Q: Which surface of the target does this antibody Fv cover?

A: A mostly helical face of YfiA, a bacterial ribosome-associated cold shock protein, along with nearby loops and part of its acidic tail. All structures and binding changes here come from computer predictions, not measurements.

Q: The target sequence is: MLKITSKQLEVTAPIRERIESRFEKLSRHDVQLINPHVIITEEKPGFKIEASVGIPNGELFAQAKHDNLYAAITAMGQKLEKQLNRLTHKPEAQRFASIDHSEEAINVEEDYEEEDAA

The starting binder is: VH: QVQLVQSGAEVKKPGSSVKVSCKASGYTFTRFSISWVRQAPGQGLEYLGYINPLFGYTNYNDKFKGRVTITADKSTSTAYMELSSLRSEDTAVYYCARDGNSQLPDGLDVWGQGTMVTVSS VL: DVVMTQSPLSLPVTLGQPASISCRSSQSLLDLLGKDYLYWFQQRPGQSPRRLIYKVSNRSSGVPDRFSGSGSGTDFTLKISRVEAEDVGVYYCMQGFLLPFTFGQGTKLEIK

The two are predicted to dock like this:
């Protein structure tokens, strides 16, 4: 089960939903996710988010720091997905991937990748 | 077409339990949470809790003191709500509703037709 | 729990006239990106609730443009520019910011 731990920050429904969305994206890789755990730390200024999740024959870890918690969540999710993609090596389509390994490469706007539907 | 279809009306005695089903169709079941809401006759809406079907994570309104259990079966795209130790005050229409995420329409966007649960001796 | 307070609780309106419903929360519903998690539902007699407005001002699909929502933080308003006979029912606001989600008491809209 996904566990979210925060010592100083109340985990609101929007925060929980954004974290769950990142793990839902990971689950699309047809790999079982085992005991995902997210830890949120308020660092004044800013936030650190740490994530761990088991997979068959391995573990994924990610850490991200940002002044905006939602950007930190996006960065964490992207790092986990990148790790998972390396382990599975499923070349679905040709992409010119960014070689940038910096946390500063994270785009906050990716939280809006899905279309609004009503 | 997104649909939530609930099980039929139930008449129960005090002290017993009821389990209401909610079958989802028309969307990927594991991408949305299912919330449960009830409405006593002539009264407003009261939130019971939700389940995230992908992770099995639940959150319950503490008002019900552990009498509510929400489960999901991914293989049948069906959520369940069980209310135990029934009292006459639990007489209500019970609704399931789809709850979105941060990137999709959210806020209980699709509702089931409701299930009347009557608790009487 | 976040307390949601609606006003008025009973709203008789003449056909074709505007209607306005207020909803106040006991605390801010605003997230880190400046979005408020306030929702409006309509329950016509004998029917399930139907979402009208999500995140303050966004109309759900199929909702007429005579319905609009506004507000921020703790004070929110649902407006109907010209009330029609089909608008009879009970209107609820709901906060989706903290669990458990909570609803206002409801506003019963009637044609007088």
């Amino acid at each position: 089960m996904l566990k979210i731990t925060s010592k100083q920050l109340e985990v609101t429904a929007p925060i929980r939903e954004r974290i769950e969305s990142r793990f839902e994206k990971l689950s699309r890789h047809d790999v079982q996710l085992i005991n995902p755990h997210v830890i949120i730390t308020e660092e004044k200024p800013g936030f650190k988010i740490e994530a761990s999740v088991g997979i068959p024959n391995g573990e994924l870890f990610a850490q991200a720091k940002h002044d905006n918690l939602y950007a930190a969540i996006t960065a964490m999710g992207q790092k986990l997905e990148k790790q998972l993609n390396r382990l599975t090596h499923k070349p679905e389509a040709q992409r010119f991937a960014s070689i940038d390994h910096s946390e500063e490469a994270i785009n906050v706007e990716e939280d809006y990748e899905e279309e609004d539907a009503a | 077409q997104v649909q939530l279809v609930q099980s039929g009306a139930e008449v129960k005695k005090p002290g017993s339990s009821v389990k209401v089903s909610c079958k989802a169709s028309g969307y990927t079941f594991t991408r949305f949470s299912i919330s449960w809401v009830r409405q006593a006759p002539g009264q407003g809406l009261e939130y019971l809790g939700y389940i995230n079907p992908l992770f099995g994570y639940t959150n319950y309104n503490d008002k019900f003191k552990g009498r509510v259990t929400i489960t999901a079966d991914k293989s049948t795209s069906t959520a369940y709500m069980e209310l135990s130790s029934l009292r006459s005050e639990d007489t209500a229409v019970y609704y399931c509703a789809r709850d979105g995420n941060s990137q999709l329409p959210d806020g209980l966007d699709v509702w089931g037709q409701g299930t009347m649960v009557t608790v009487s001796s | 729990d976040v307390v949601m307070t609606q006003s008025p609780l009973s709203l008789p309106v003449t056909l074709g006239q505007p209607a306005s419903i207020s909803c106040r929360s006991s605390q801010s519903l605003l997230d880190l990106l400046g979005k408020d998690y306030l929702y409006w539902f309509q329950q016509r007699p004998g029917q399930s609730p139907r979402r009208l407005i999500y995140k303050v001002s966004n109309r759900s699909s199929g909702v007429p443009d005579r319905f609009s929502g506004s507000g921020s933080g703790t004070d929110f308003t649902l407006k109907i520019s010209r009330v029609e006979a089909e608008d009879v029912g009970v209107y609820y606001c709901m906060q989706g910011f903290l669990l458990p989600f909570t609803f206002g008491q409801g506003t019963k809209l009637e044609i007088k």

H: and L: mark the binder's heavy and light chains, and unprefixed residues are the target's. Numbering is sequential along each chain, not an antibody scheme. The template is the best design so far.

H:Tyr57 in CDR-H2 rests against Arg16. Tell me whether H:Tyr57Thr affects binding.

A: It seems to: predicted binding improves greatly, and this design becomes the template. The threonine hydrogen-bonds to the backbone of Leu2. Shedding the bulky ring may let the loop settle against the target's N-terminus.

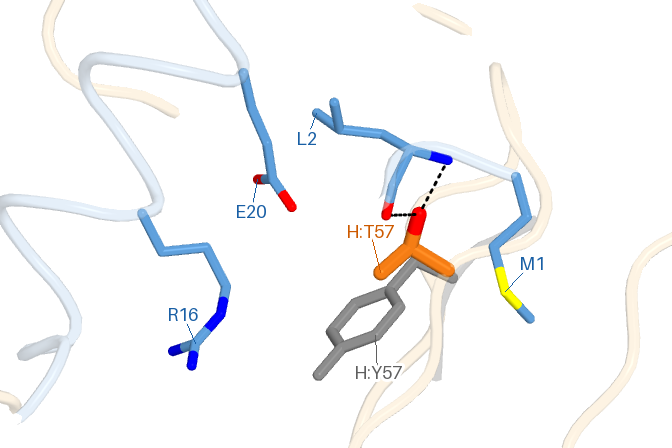
H:Tyr57Thr, with the old side chain gray, the new one orange, and target residues Met1, Leu2, Arg16 and Glu20 blue. Throughout, dashed lines are the polar contacts of just the one model drawn; the description keeps to bonds found in a majority of the models.

Q: H:Asn52 in CDR-H2 hydrogen-bonds to Glu20, and L:Leu98 in CDR-L3 lies against Glu10 and Thr12. Does H:Asn52Arg + L:Leu98Thr give better affinity than the template has?

A: No, poorer predicted affinity. Arginine forms salt bridges with Glu20 and Glu24, while threonine trades leucine's packing for a hydrogen bond to Glu10. These polar links may not repay the lost fit, though either swap could be responsible.

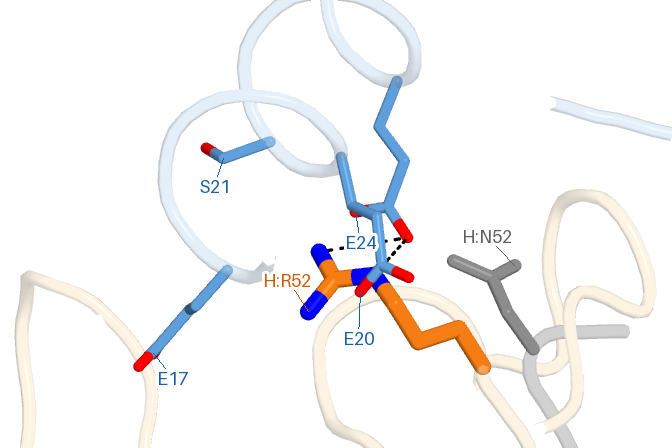
H:Asn52Arg beside Glu17, Glu20, Ser21 and Glu24.

Q: H:Asn101 in CDR-H3 grazes Glu17 and Ser21. L:Phe97 in CDR-L3 contacts Thr12 and Pro14 and shares a backbone hydrogen bond with Ala13. Tighter or looser after H:Asn101Gly + L:Phe97Leu?

A: Tighter, by prediction, and both swaps join the template. Leucine keeps the same contacts, so the ring looks dispensable. Glycine has no steady partner, but neighbouring H:Ser102 gains a backbone hydrogen bond with Ser21 and packing against Glu24. Added loop flexibility may help, but neither swap can be credited alone.

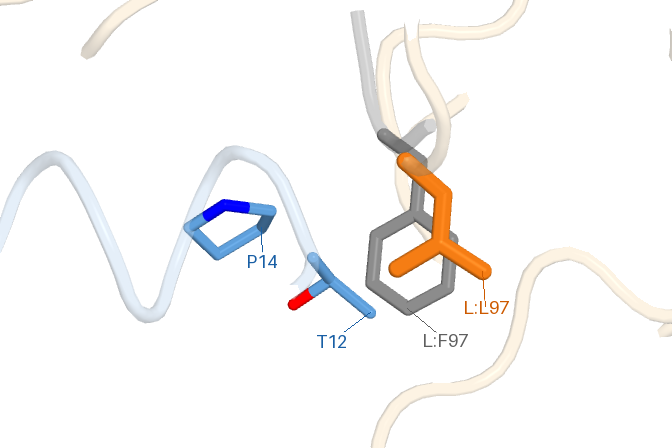
L:Phe97Leu beside Thr12 and Pro14.

Q: H:Gln103 in CDR-H3 only brushes Ser21, Lys25, Arg28 and Glu114. Tell me whether H:Gln103Tyr affects binding.

A: It doesn't appear to in the model, so the template stands. Tyrosine merely skims Glu109 and Tyr112. H:Tyr50 gains a hydrogen bond to Arg16 while H:Ser102 loses its recent contacts, perhaps an even trade.

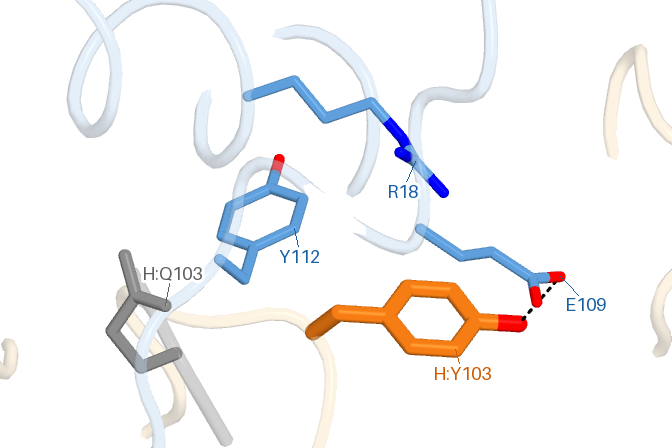
H:Gln103Tyr near Arg18, Glu109 and Tyr112, with the old binder laid onto the new pose.

Q: Framework residue L:Tyr54 leans on Glu115. Does changing it along with that glutamine, H:Gln103His + L:Tyr54Lys, give better affinity?

A: No, about equal predicted affinity, and neither swap is kept. Histidine hardly reaches Arg28, and lysine forms a salt bridge with Asp116. A charge pair on a probably mobile tail may be worth little.

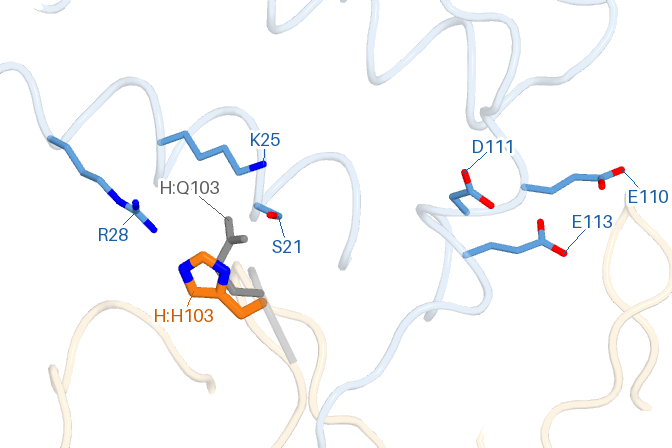
H:Gln103His with Ser21, Lys25, Arg28 and Glu113.

Q: H:Phe55 in CDR-H2 nestles among Leu2, Phe23 and Pro36, its backbone hydrogen-bonded to Met1. L:Asp31 in CDR-L1 hydrogen-bonds to Tyr70. Tighter or looser after H:Phe55His + L:Asp31Pro?

A: Far looser, as computed. The binder cannot be placed reliably, so the new contacts are unknown. Polar histidine may suit that greasy patch poorly, and proline cannot make aspartate's hydrogen bond.

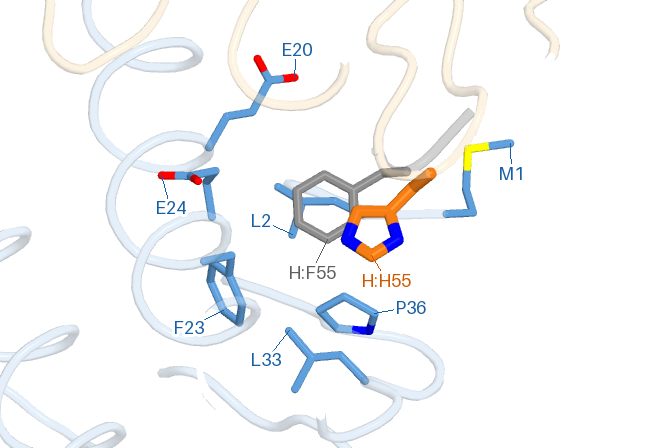
H:Phe55His near Leu2, Phe23 and Pro36, with the variant laid onto the earlier design's pose.

Q: Next to the loosely engaged H:Gln103, H:Leu104 sits against Glu114. Tell me whether H:Gln103Glu + H:Leu104Ser affects binding.

A: It seems to: predicted binding improves, making this the template. Both new side chains only graze Glu115. However, H:Gly101 gains a backbone hydrogen bond with Glu17, H:Ser102 exchanges earlier contacts for a hydrogen bond to Arg28, and H:Asp99 no longer sits near the like-charged Glu17. The benefit probably comes from CDR-H3 resettling.

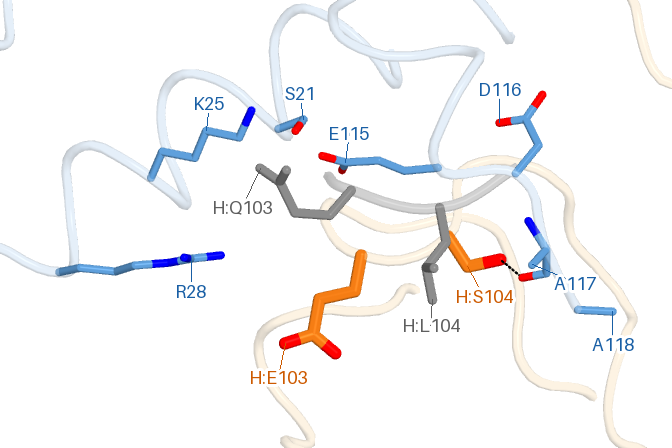
H:Gln103Glu + H:Leu104Ser with Ser21, Lys25, Arg28 and Glu115.

Q: H:Phe55 still occupies its hydrophobic patch, and L:Leu33 in CDR-L1 rests on Tyr70. Does H:Phe55Tyr + L:Leu33His give better affinity?

A: No, far poorer predicted affinity. Tyrosine keeps the patch and hydrogen-bonds to the backbone of Phe23. Histidine contacts Asn68 and Tyr70 and bonds to the backbone of Leu69. These contacts don't explain the drop, though burying polar groups may be costly.

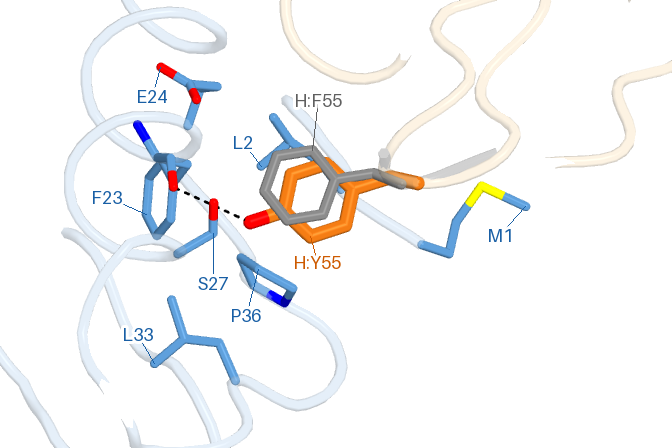
H:Phe55Tyr among Met1, Leu2, Phe23 and Pro36.

Q: H:Ser102 now touches Ser21 and hydrogen-bonds to Glu24 and Arg28. Tighter or looser after H:Ser102Val?

A: Looser, the model predicts. Valine lies against Ser21, Glu24 and Lys25 but has no hydroxyl for those bonds. This charged stretch of helix apparently prefers a polar partner.

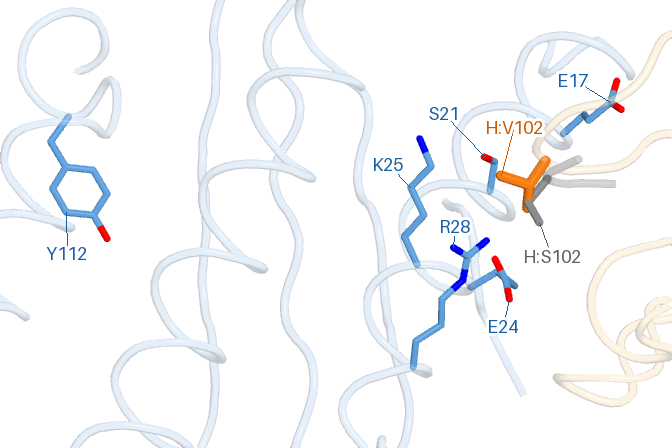
H:Ser102Val beside Ser21, Glu24, Lys25 and Arg28.

Q: In this template L:Tyr54 meets Asp116. Tell me whether L:Tyr54Lys alone affects binding.

A: It doesn't appear to, by prediction, so tyrosine stays. Lysine just brushes Ala118, again suggesting that this contact with the tail contributes little.

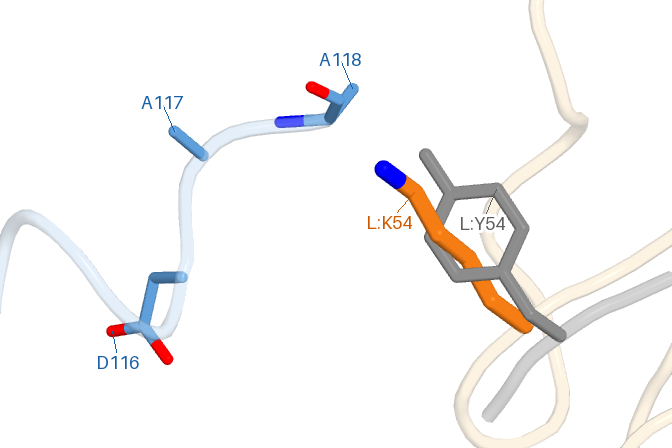
L:Tyr54Lys near Asp116, Ala117 and Ala118.

Q: In CDR-H3, H:Glu103 skims Glu115 and H:Asp106 has no stable partner. Does H:Glu103Tyr + H:Asp106Arg give better affinity?

A: No, poorer modelled affinity. Tyrosine packs against Glu113, arginine finds no lasting contact, and both H:Arg31 and H:Ser102 lose contacts with Arg28. Tyrosine at this position is neutral in an earlier template, so the charge reversal may be unsettling the loop, though it isn't tested alone.

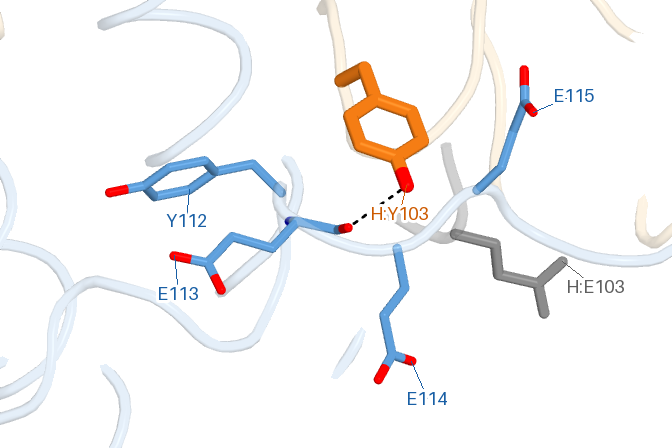
H:Glu103Tyr near Tyr112, Glu113, Glu114 and Glu115, with the old binder laid onto the new pose.

Q: H:Thr57 now only grazes Met1, Leu2 and Glu20, while L:Leu33 remains on Tyr70. Tighter or looser after H:Thr57Leu + L:Leu33Ser?

A: Neither, really, in the prediction, and the template is unchanged. Leucine packs against the residues threonine grazes, and serine still meets Tyr70. This suggests that avoiding the tyrosine ring at H:57 matters more than having threonine's hydroxyl.

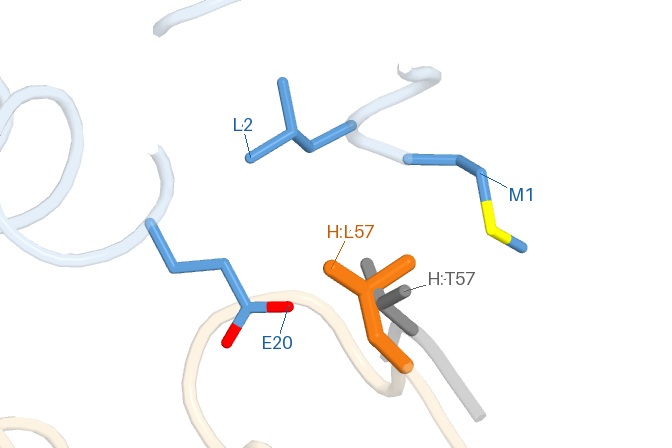
H:Thr57Leu beside Met1, Leu2 and Glu20.

Q: In CDR-L1, L:Asp31 bonds to Tyr70 and L:Tyr37 lies on Pro14. Tell me whether L:Asp31Ser + L:Tyr37Trp affects binding.

A: It seems to: predicted binding weakens sharply. No dependable arrangement emerges, so contacts can't show why. Serine may lose the bond to Tyr70, or the larger tryptophan may crowd Pro14.

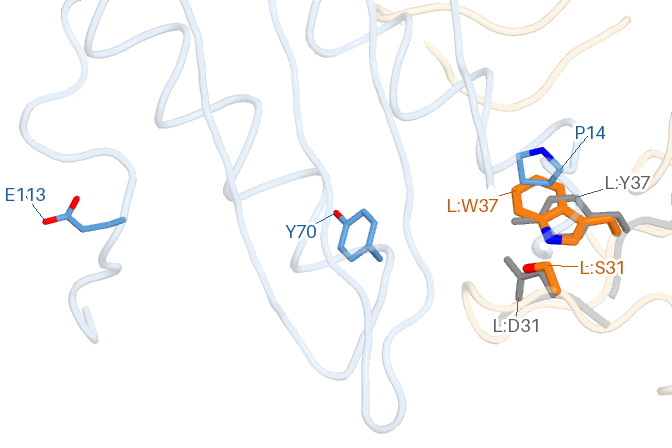
L:Asp31Ser + L:Tyr37Trp with Pro14, Tyr70 and Glu113.

Q: H:Pro105 in CDR-H3 rests on Tyr112, as L:Leu33 does on Tyr70. Does H:Pro105Val + L:Leu33Asp give better affinity?

A: No, about equal computed affinity, so neither is carried forward. Valine scarcely reaches Glu17, the new aspartate stays against Tyr70, and L:Asp31 gains a hydrogen bond to Thr12. Contact with Tyr70 apparently doesn't require a hydrophobic residue at L:33.

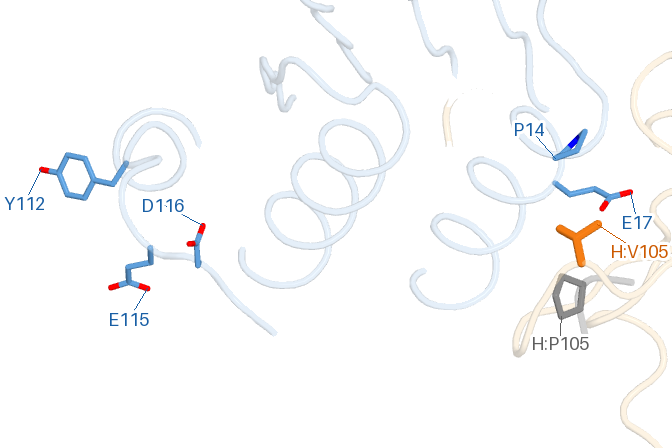
H:Pro105Val with Pro14, Glu17 and Tyr112.

Q: H:Ser102 holds Glu24 and Arg28, and H:Pro105 touches Tyr112. Tighter or looser after H:Ser102Thr + H:Pro105Val?

A: Looser, as modelled. Threonine keeps the hydrogen bond to Arg28 but only presses against Glu24, and valine meets Ala118. Since the previous design tolerates that valine, threonine's extra methyl is the likelier cause.

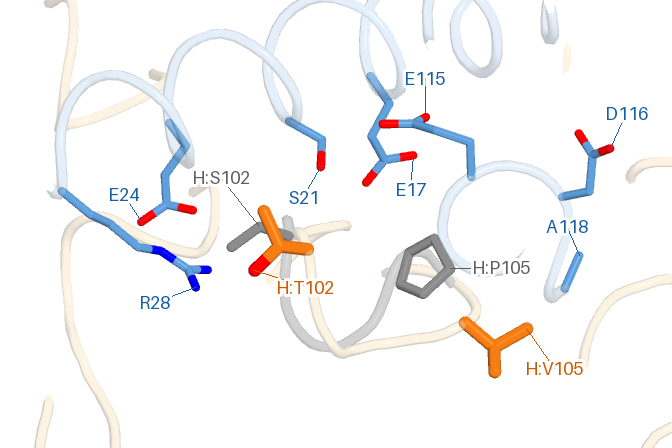
H:Ser102Thr + H:Pro105Val with Ser21, Glu24, Arg28 and Ala118.

Q: Which design ranks best overall?

A: The one carrying H:Tyr57Thr + H:Asn101Gly + H:Gln103Glu + H:Leu104Ser + L:Phe97Leu. It is predicted to bind far better than the start, with a confidently modelled interface.

Its sequence is: VH: QVQLVQSGAEVKKPGSSVKVSCKASGYTFTRFSISWVRQAPGQGLEYLGYINPLFGTTNYNDKFKGRVTITADKSTSTAYMELSSLRSEDTAVYYCARDGGSESPDGLDVWGQGTMVTVSS VL: DVVMTQSPLSLPVTLGQPASISCRSSQSLLDLLGKDYLYWFQQRPGQSPRRLIYKVSNRSSGVPDRFSGSGSGTDFTLKISRVEAEDVGVYYCMQGLLLPFTFGQGTKLEIK

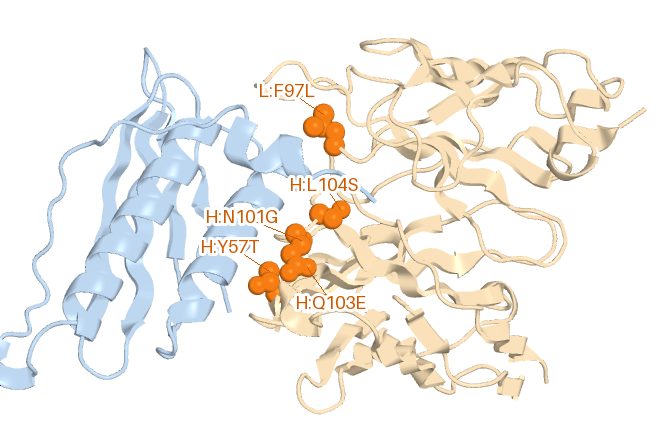
The whole final complex, with the target pale blue, the binder pale orange, and side chains that differ from the start as orange spheres.

Q: What does this target want from a binder?

A: The predictions favor hydrophobic packing around a polar centre. H:Phe55 covers Leu2, Phe23 and Pro36, while L:Tyr37, L:Leu97, L:Leu98 and L:Phe101 cover the stretch from Glu10 to Pro14. Compact polar side chains supply hydrogen bonds: H:Asn52 to Glu20, H:Ser102 to Glu24 and Arg28, and L:Asp31 to Tyr70.

They also favor threonine or leucine at H:57, and a CDR-H3 with H:Gly101, H:Glu103 and H:Ser104. L:33 and L:54 look tolerant, and adding positive charge for the acidic tail brings no predicted gain.

They argue against tyrosine at H:57 and branched side chains at H:102. Polar rings at H:55, arginine at H:52 or H:106, and replacing L:Asp31, L:Tyr37 or L:Leu98 also look risky, although that evidence comes only from paired swaps.